Designing a nanobody against a HEPN domain-containing protein

The target is a HEPN domain-containing protein from the Patescibacteria group: MNKDEAVMVWINGAKRDKKMAEDSFVMKHYDWSLFFWQLVLEKVLKAVLLLREKEIIWTHNLTLLAKRAEITLTEDEMKELNEISTFNIEARYENIKSEFYLKANKKFASSWVIICNKFYKKFIMEIEK

The starting nanobody, numbered sequentially along its chain: QVQLQESGGGLVQAGGSLRLSCAASGNISNILFMGWYRQAPGKEREFVASIDFLGFTVYADSVKGRFTISRDNAKNTVYLQMNSLKPEDTAVYYCAVTVTRSVVNPDATLYWGQGTQVTVSS

Here is the predicted structure of the unmutated complex.
């Protein structure tokens, strides 16, 4: 698999997770919607790492991935990505899942979805330049 | 393709109960979410209830305490137990199901049923 094909694998995975985030929002599972949004941004950032011939690091830390990809972030953007990184809640940690389930109401999720879309557009532009 | 078969609708007097069922069939790998929406004549489709594969539920405020959603993962079926029915509950009830290939790397499709009529007379 050449580099361009490998980049598209990550991008296609991100697009599938984005549809899942949107469908989760329709079904009112806002915790799952935000979980999938974290995966969207993670996969796009891994695509940027691969495109820029950087080593893929296996983490959910979006700020670390963006810095390794040499993407310029403001201090506010780093704080936002740090918060989004916390949305990756594994189902096997049921007590943590329950806490995030209660926190992720419609208002909370709606505001963060806007911010996630902003980062999606920002990171996709790094692939297209 | 996934097909959804809704059943259990009908006419009931206020205060009565109905149990809706929706069975999913076809090319089903994993069902992440199952739920119900409803639409009264001249109104927008509104959310009623949904349940994820772990059993976490979400209810519209208007039905909390009266409606109970449940699922049988072995039968790929979601149920809506509707108690203490009111004339305001009169609507076409639509089953909605999100199917994915994998929980780890999801590739989701949201499917809608054709609807079942619920009529609550005063």
């Amino acid at each position: 698999m050449n580099k361009d094909e490998a980049v598209m694998v990550w991008i296609n995975g991100a697009k599938r997770d984005k549809k899942m985030a949107e469908d989760s929002f329709v079904m009112k599972h806002y915790d799952w919607s935000l979980f999938f949004w974290q995966l969207v941004l993670e996969k796009v950032l891994k695509a940027v790492l691969l495109l820029r011939e950087k080593e893929i690091i296996w983490t959910h830390n979006l700020t670390l991935l963006a810095k390794r990809a040499e993407i310029t972030l403001t201090e506010d953007e780093m704080k936002e990505l740090n918060e989004i990184s916390t949305f990756n809640i594994e189902a096997r940690y049921e007590n943590i899942k329950s806490e995030f389930y209660l926190k992720a109401n419609k208002k909370f999720a709606s505001s963060w979805v806007i911010i996630c879309n902003k980062f999606y557009k920002k990171f996709i532009m790094e692939i297209e330049k | 393709q996934v097909q959804l078969q809704e059943s259990g609708g009908g006419l009931v007097q206020a205060g009565g109960s109905l149990r809706l069922s929706c069975a999913a069939s076809g090319n089903i790998s994993n069902i992440l979410f199952m739920g119900w929406y409803r639409q009264a004549p001249g109104k927008e489709r509104e959310f009623v209830a949904s349940i994820d594969f772990l059993g976490f539920t979400v209810y519209a405020d208007s039905v909390k305490g009266r409606f109970t959603i449940s699922r049988d993962n072995a039968k790929n079926t979601v149920y809506l137990q509707m108690n203490s029915l009111k004339p305001e509950d009169t609507a076409v009830y639509y089953c909605a199901v999100t199917v994915t290939r994998s929980v780890v790397n999801p590739d989701a499709t949201l499917y809608w049923g054709q609807g079942t009529q619920v009529t609550v007379s005063s």

Every structure here, and every gain, loss or tie, is computed rather than measured.

Problem: What does T100L, in the binder's CDR3, do to the starting design?

Solution: The mutant is predicted to bind worse. Thr100 rests against the target's Met20, while with leucine the model cannot place the binder reliably. The longer side chain may not fit.

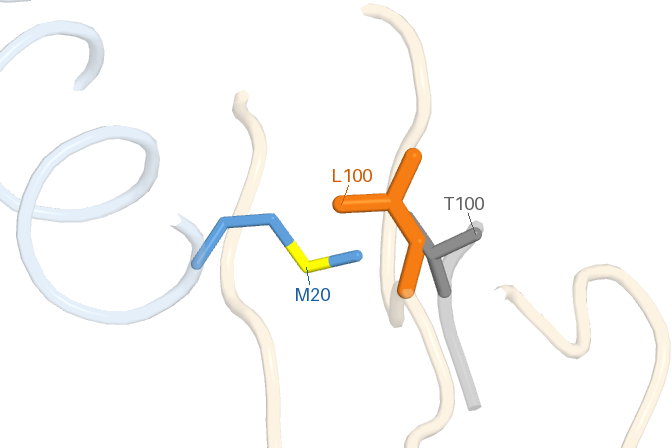
T100L overlaid beside target Met20, with the old side chain gray, the new one orange and the target blue. These views use one predicted model apiece and draw its polar contacts as dashes; the discussion ignores those that don't recur across predictions.

Problem: How does R101F, next door in CDR3, fare?

Solution: It is predicted to bind far better and becomes the incumbent, the design that later swaps build on. Neither arginine nor phenylalanine touches the target consistently, so contacts do not explain the gain.

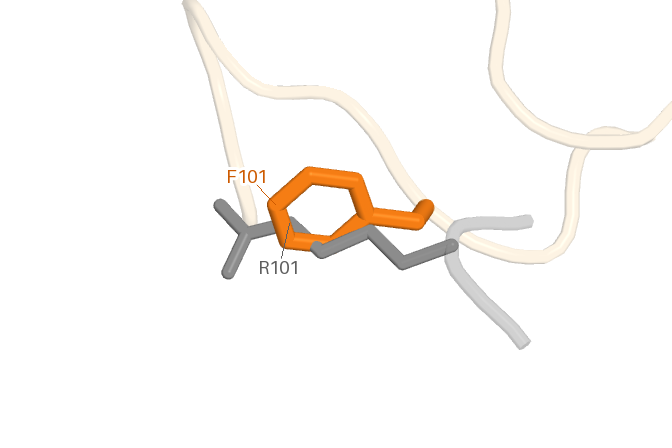
R101F, with no target residue near enough to draw.

Problem: What comes of T109W, further along CDR3?

Solution: By the model, binding is far less likely. Thr109 lies against the target's Met20 and hydrogen-bonds to Asp23. Tryptophan gives no dependable complex, probably because a bulky ring replaces a small, well-placed hydroxyl.

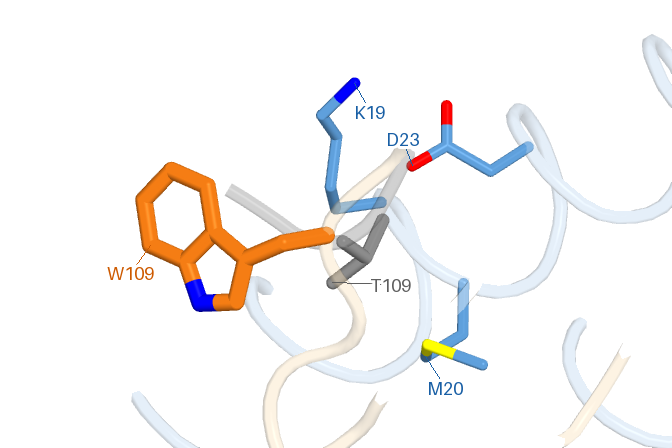
T109W overlaid near target Lys19, Met20 and Asp23.

Problem: How does T100P, in CDR3, compare with the incumbent?

Solution: Predicted binding is about the same, and Thr100 stays. Both residues only graze the target's Met20, so a compact side chain seems sufficient. The binder's Leu32 and Phe101 gain contacts with target Trp32 and Lys19, respectively, to no clear benefit.

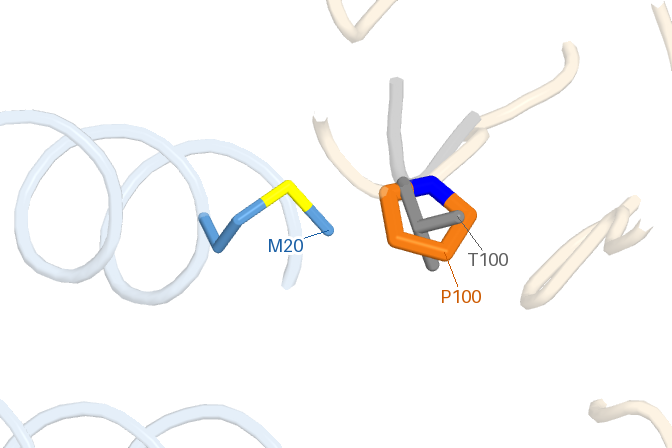
T100P beside target Met20.

Problem: What happens when F33Y adds a hydroxyl in CDR1?

Solution: The mutant is predicted to bind far worse. Phe33 sits among the target's Ser24, Met27, His29 and Trp32, whereas tyrosine leaves the binder's position uncertain. The site may have no room for an extra polar group.

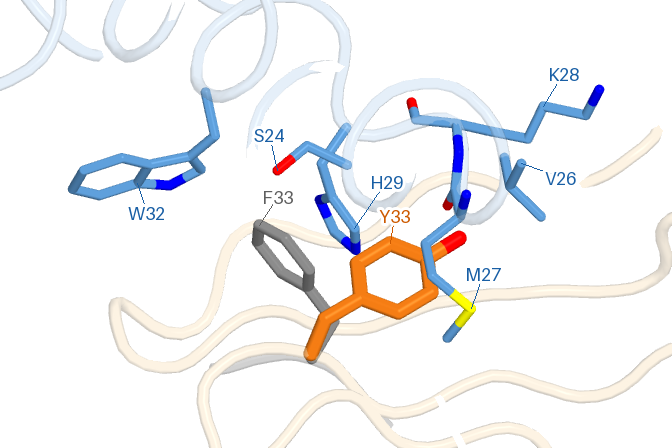
F33Y overlaid among target Ser24, Met27, His29 and Trp32.

Problem: What is the effect of L54D, in CDR2?

Solution: The model makes binding far less likely. Leu54 only brushes the target's Trp32 and Lys97, and aspartate forms a salt bridge with that lysine. Other contacts rearrange, with binder Phe53 losing Trp32. An exposed salt bridge may not repay the cost of stripping water from the charge.

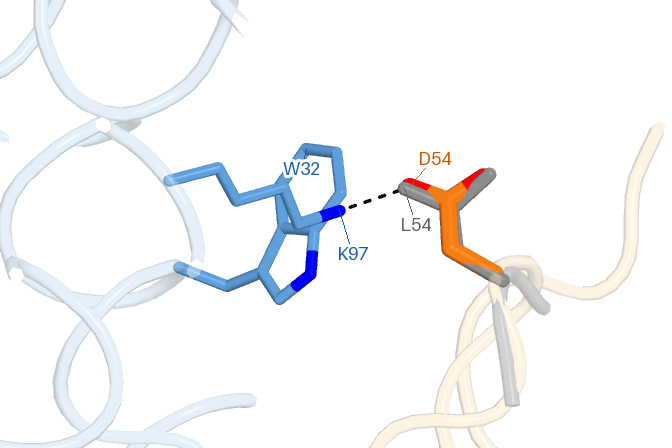
L54D near target Trp32 and Lys97.

Problem: What does G35V, at the end of CDR1, do?

Solution: It is predicted to bind far worse. Gly35 hardly reaches the target's Met27, while valine meets Met20 with the binder docked differently. The original fit probably lacks space for a branched side chain.

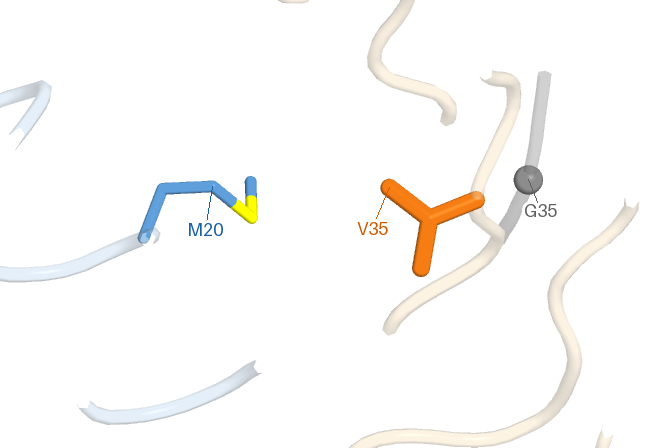
G35V near target Met20, with the old binder laid onto the new pose.

Problem: And A96M, at the base of CDR3?

Solution: This mutant is much less likely to bind, by the model. Ala96 nestles against the target's Met27, and methionine yields no reliable placement. A methyl group may be all this spot holds.

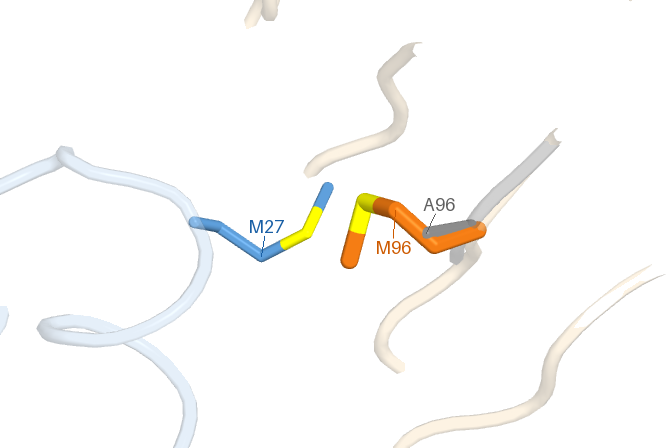
A96M overlaid beside target Met27.

Problem: How does L110M, in CDR3, perform?

Solution: Predicted binding is far worse. Leu110 touches the target's Asp23, Val26 and Met27, and its backbone hydrogen-bonds to Asp23. Methionine is also hydrophobic, yet no convincing complex emerges, which suggests that leucine's branched shape matters.

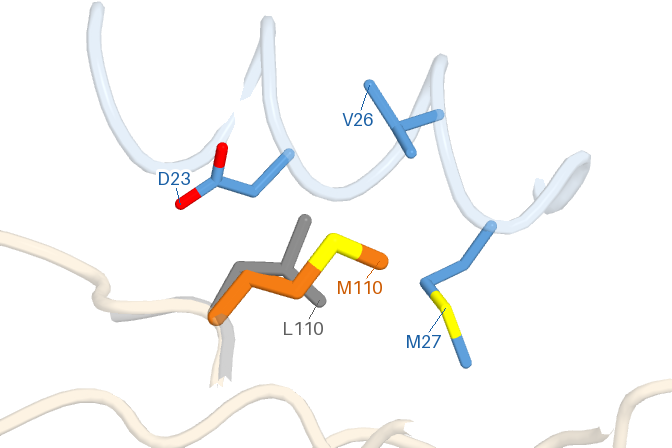
L110M overlaid near target Asp23, Val26 and Met27.

Problem: What follows from F56R, in CDR2?

Solution: Binding becomes far less likely in the model. Phe56 lies across the target's Lys97, Ser98 and Tyr101, while the arginine mutant has no settled position. Losing the ring probably hurts, as may putting a positive charge near Lys97.

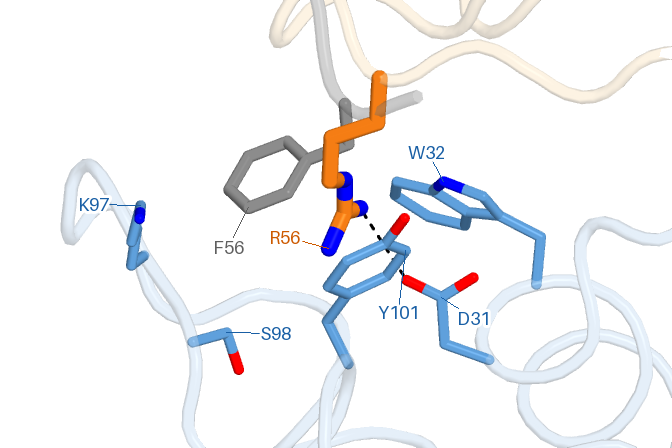
F56R near target Lys97, Ser98 and Tyr101.

Problem: How does L32D, in CDR1, turn out?

Solution: It is predicted to bind much worse. Leu32 makes a hydrophobic contact with the target's Phe36. Aspartate instead hydrogen-bonds to target His60 and forms a salt bridge with Arg92, in a different docking arrangement. The original patch seems to need a nonpolar partner.

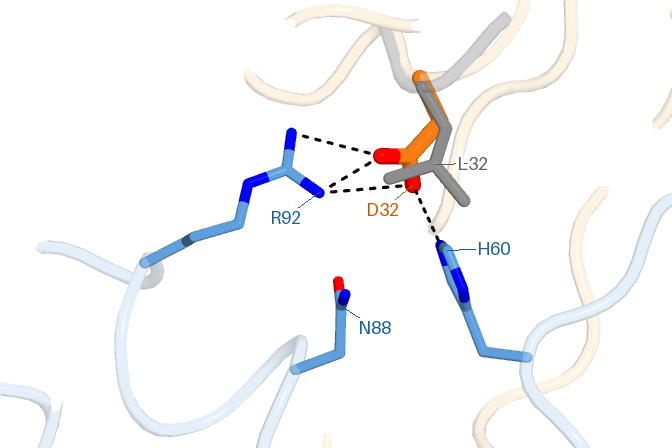
L32D near target His60, Asn88 and Arg92, with the old binder laid onto the new pose.

Problem: What does D52Y change in CDR2?

Solution: The model finds this mutant far less likely to bind. Asp52 is close to the target's like-charged Asp31, but it also touches His29, hydrogen-bonds to Trp32 and forms a salt bridge with Lys97. Tyrosine gives no trustworthy complex, so those interactions probably outweigh the repulsion, or the ring is too large.

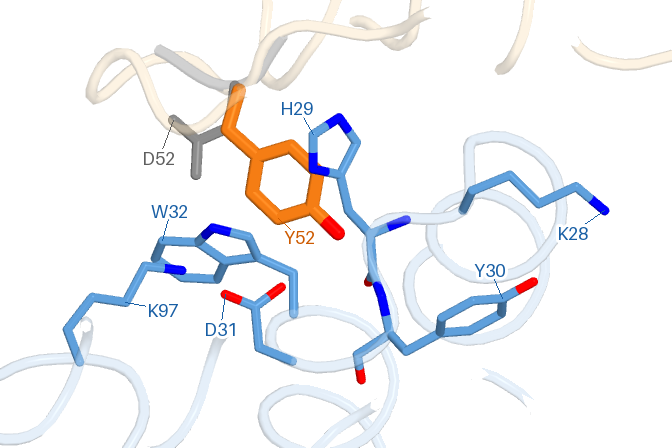
D52Y overlaid near target His29, Asp31, Trp32 and Lys97.

Problem: What about F33V, in CDR1?

Solution: It is predicted to bind better and is the new incumbent. Valine keeps the target's Met27 and His29 but gives up Ser24 and Trp32. The binder's Leu32 and Asp52 now press on Trp32, and its Tyr37 on Val26, though Ser50 loses some contact with His29. A smaller hydrophobic residue may let its neighbours settle closer.

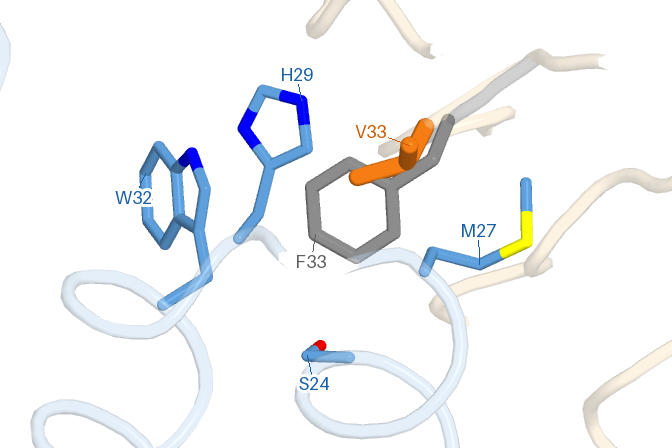
F33V among target Ser24, Met27, His29 and Trp32.

Problem: How does T98V, in CDR3, compare?

Solution: Binding is more likely, by the model, and this mutant takes over as incumbent. Thr98 touches the target's Asp23, while valine also reaches Met20 and Met27, although binder Leu54 loses target Ala91. Trading a hydroxyl for a methyl at nearly constant size probably suits the two methionines.

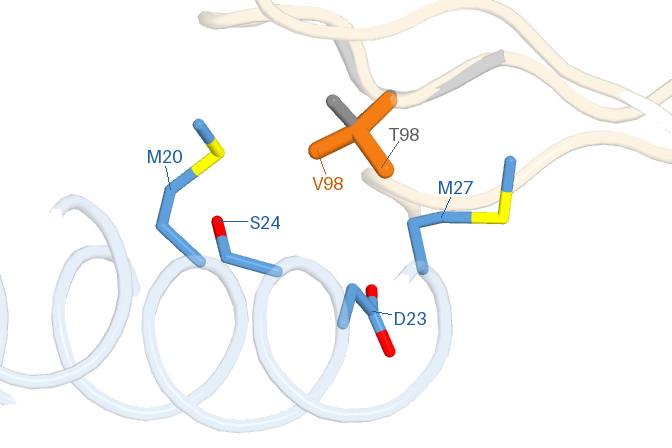
T98V among target Met20, Asp23, Ser24 and Met27.

Problem: What does V58S, in CDR2, bring?

Solution: The mutant is predicted to bind far worse. Val58 leans on the target's Lys28 and His29, and with serine the docking becomes uncertain. Serine may be too small and polar to cover that loop.

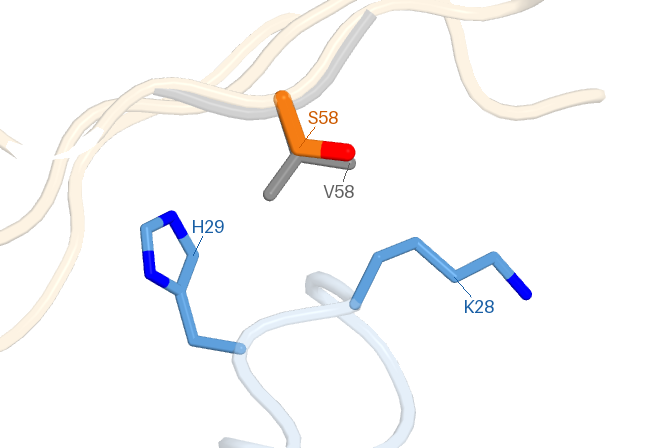
V58S overlaid beside target Lys28 and His29.

Problem: What is the result of V33Q, in CDR1?

Solution: Predicted binding is worse. Glutamine retains valine's contacts with the target's Met27 and His29 and adds a hydrogen bond to Ser24, but binder Leu110 loses Met27. Together with the tyrosine and phenylalanine results, this points to a preference for something small and nonpolar.

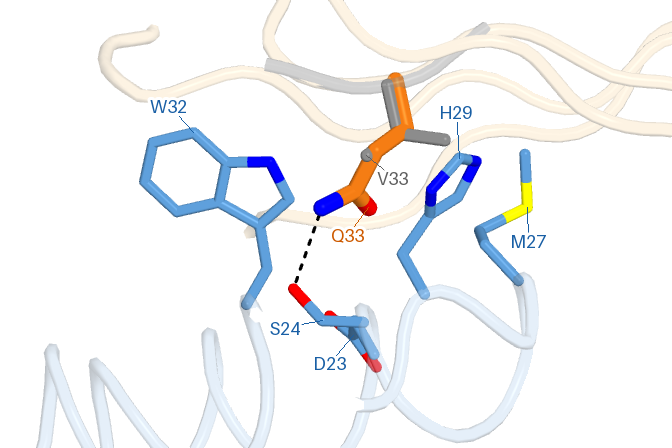
V33Q among target Ser24, Met27 and His29.

Problem: How does V58P, in CDR2, fare?

Solution: By the model, it is far less likely to bind. Proline still touches the target's Lys28 and His29, and binder Phe47 gains Met27. However, the binder loses its Asp52 salt bridge to Lys97, its Thr57 backbone hydrogen bond to Tyr101 and its Leu32 contact with Met20. Proline probably distorts the backbone that positions CDR2.

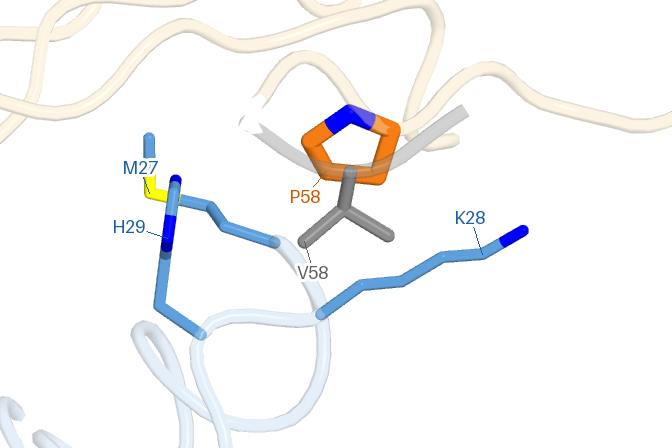
V58P near target Met27, Lys28 and His29.

Problem: What does F56V do in CDR2?

Solution: It is predicted to bind far worse. Phenylalanine's contacts with the target's Lys97, Ser98 and Tyr101 vanish, and valine makes no stable replacements. The binder shifts, its Leu32 leaving Phe36 and its Asp52 no longer pressing on Trp32. Since arginine also fares badly, the broad aromatic ring seems to be what counts.

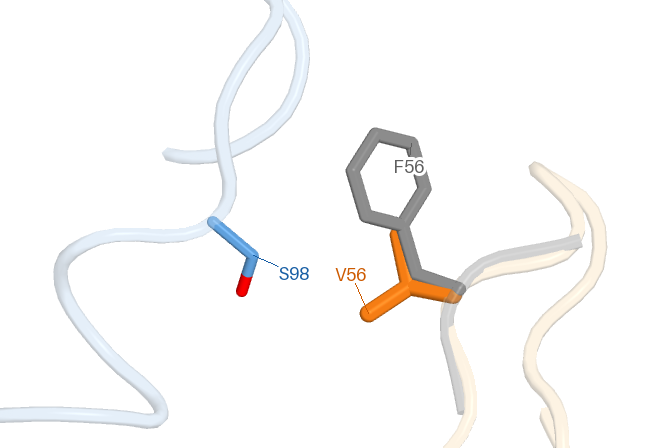
F56V near target Ser98, with the old binder laid onto the new pose.

The best design overall carries R101F, F33V and T98V, and is predicted to bind far better than the start, with a confidently modelled interface: QVQLQESGGGLVQAGGSLRLSCAASGNISNILVMGWYRQAPGKEREFVASIDFLGFTVYADSVKGRFTISRDNAKNTVYLQMNSLKPEDTAVYYCAVVVTFSVVNPDATLYWGQGTQVTVSS

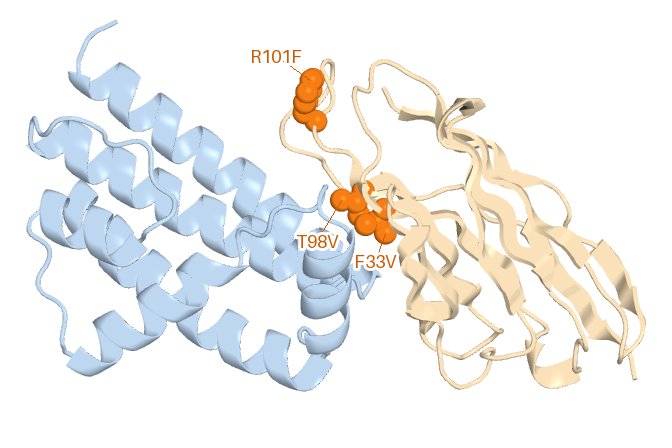
The final complex, with the target pale blue, the binder pale orange and the changed side chains as orange spheres.

What does this target want from a binder? The predictions favor compact hydrophobic side chains around its helical Met20 and Met27: the binder's Val33, Ala96, Val98 and Leu110, with Gly35 leaving room and Leu32 covering target Met20, Trp32 and Phe36. In CDR2 they favor an aromatic Phe56 against target Lys97, Ser98 and Tyr101, and Val58 against the Lys28 and His29 loop. They also prefer phenylalanine to arginine at binder position 101, for reasons the contacts leave open.

The favored designs keep a precise set of polar links. Binder Asp52 pairs with target Trp32 and Lys97, Thr109 and the Leu110 backbone with Asp23, and the Thr57 backbone with Tyr101. Binder Tyr37 and Ser50, neither of them varied, hydrogen-bond to the target's backbone at Val26 and Met27, respectively.

The predictions disfavor extra bulk at binder positions 35, 52, 96, 100 and 109, proline at 58, and polar or charged replacements at 32, 33, 54, 56 and 58, even when these bring a new hydrogen bond or salt bridge.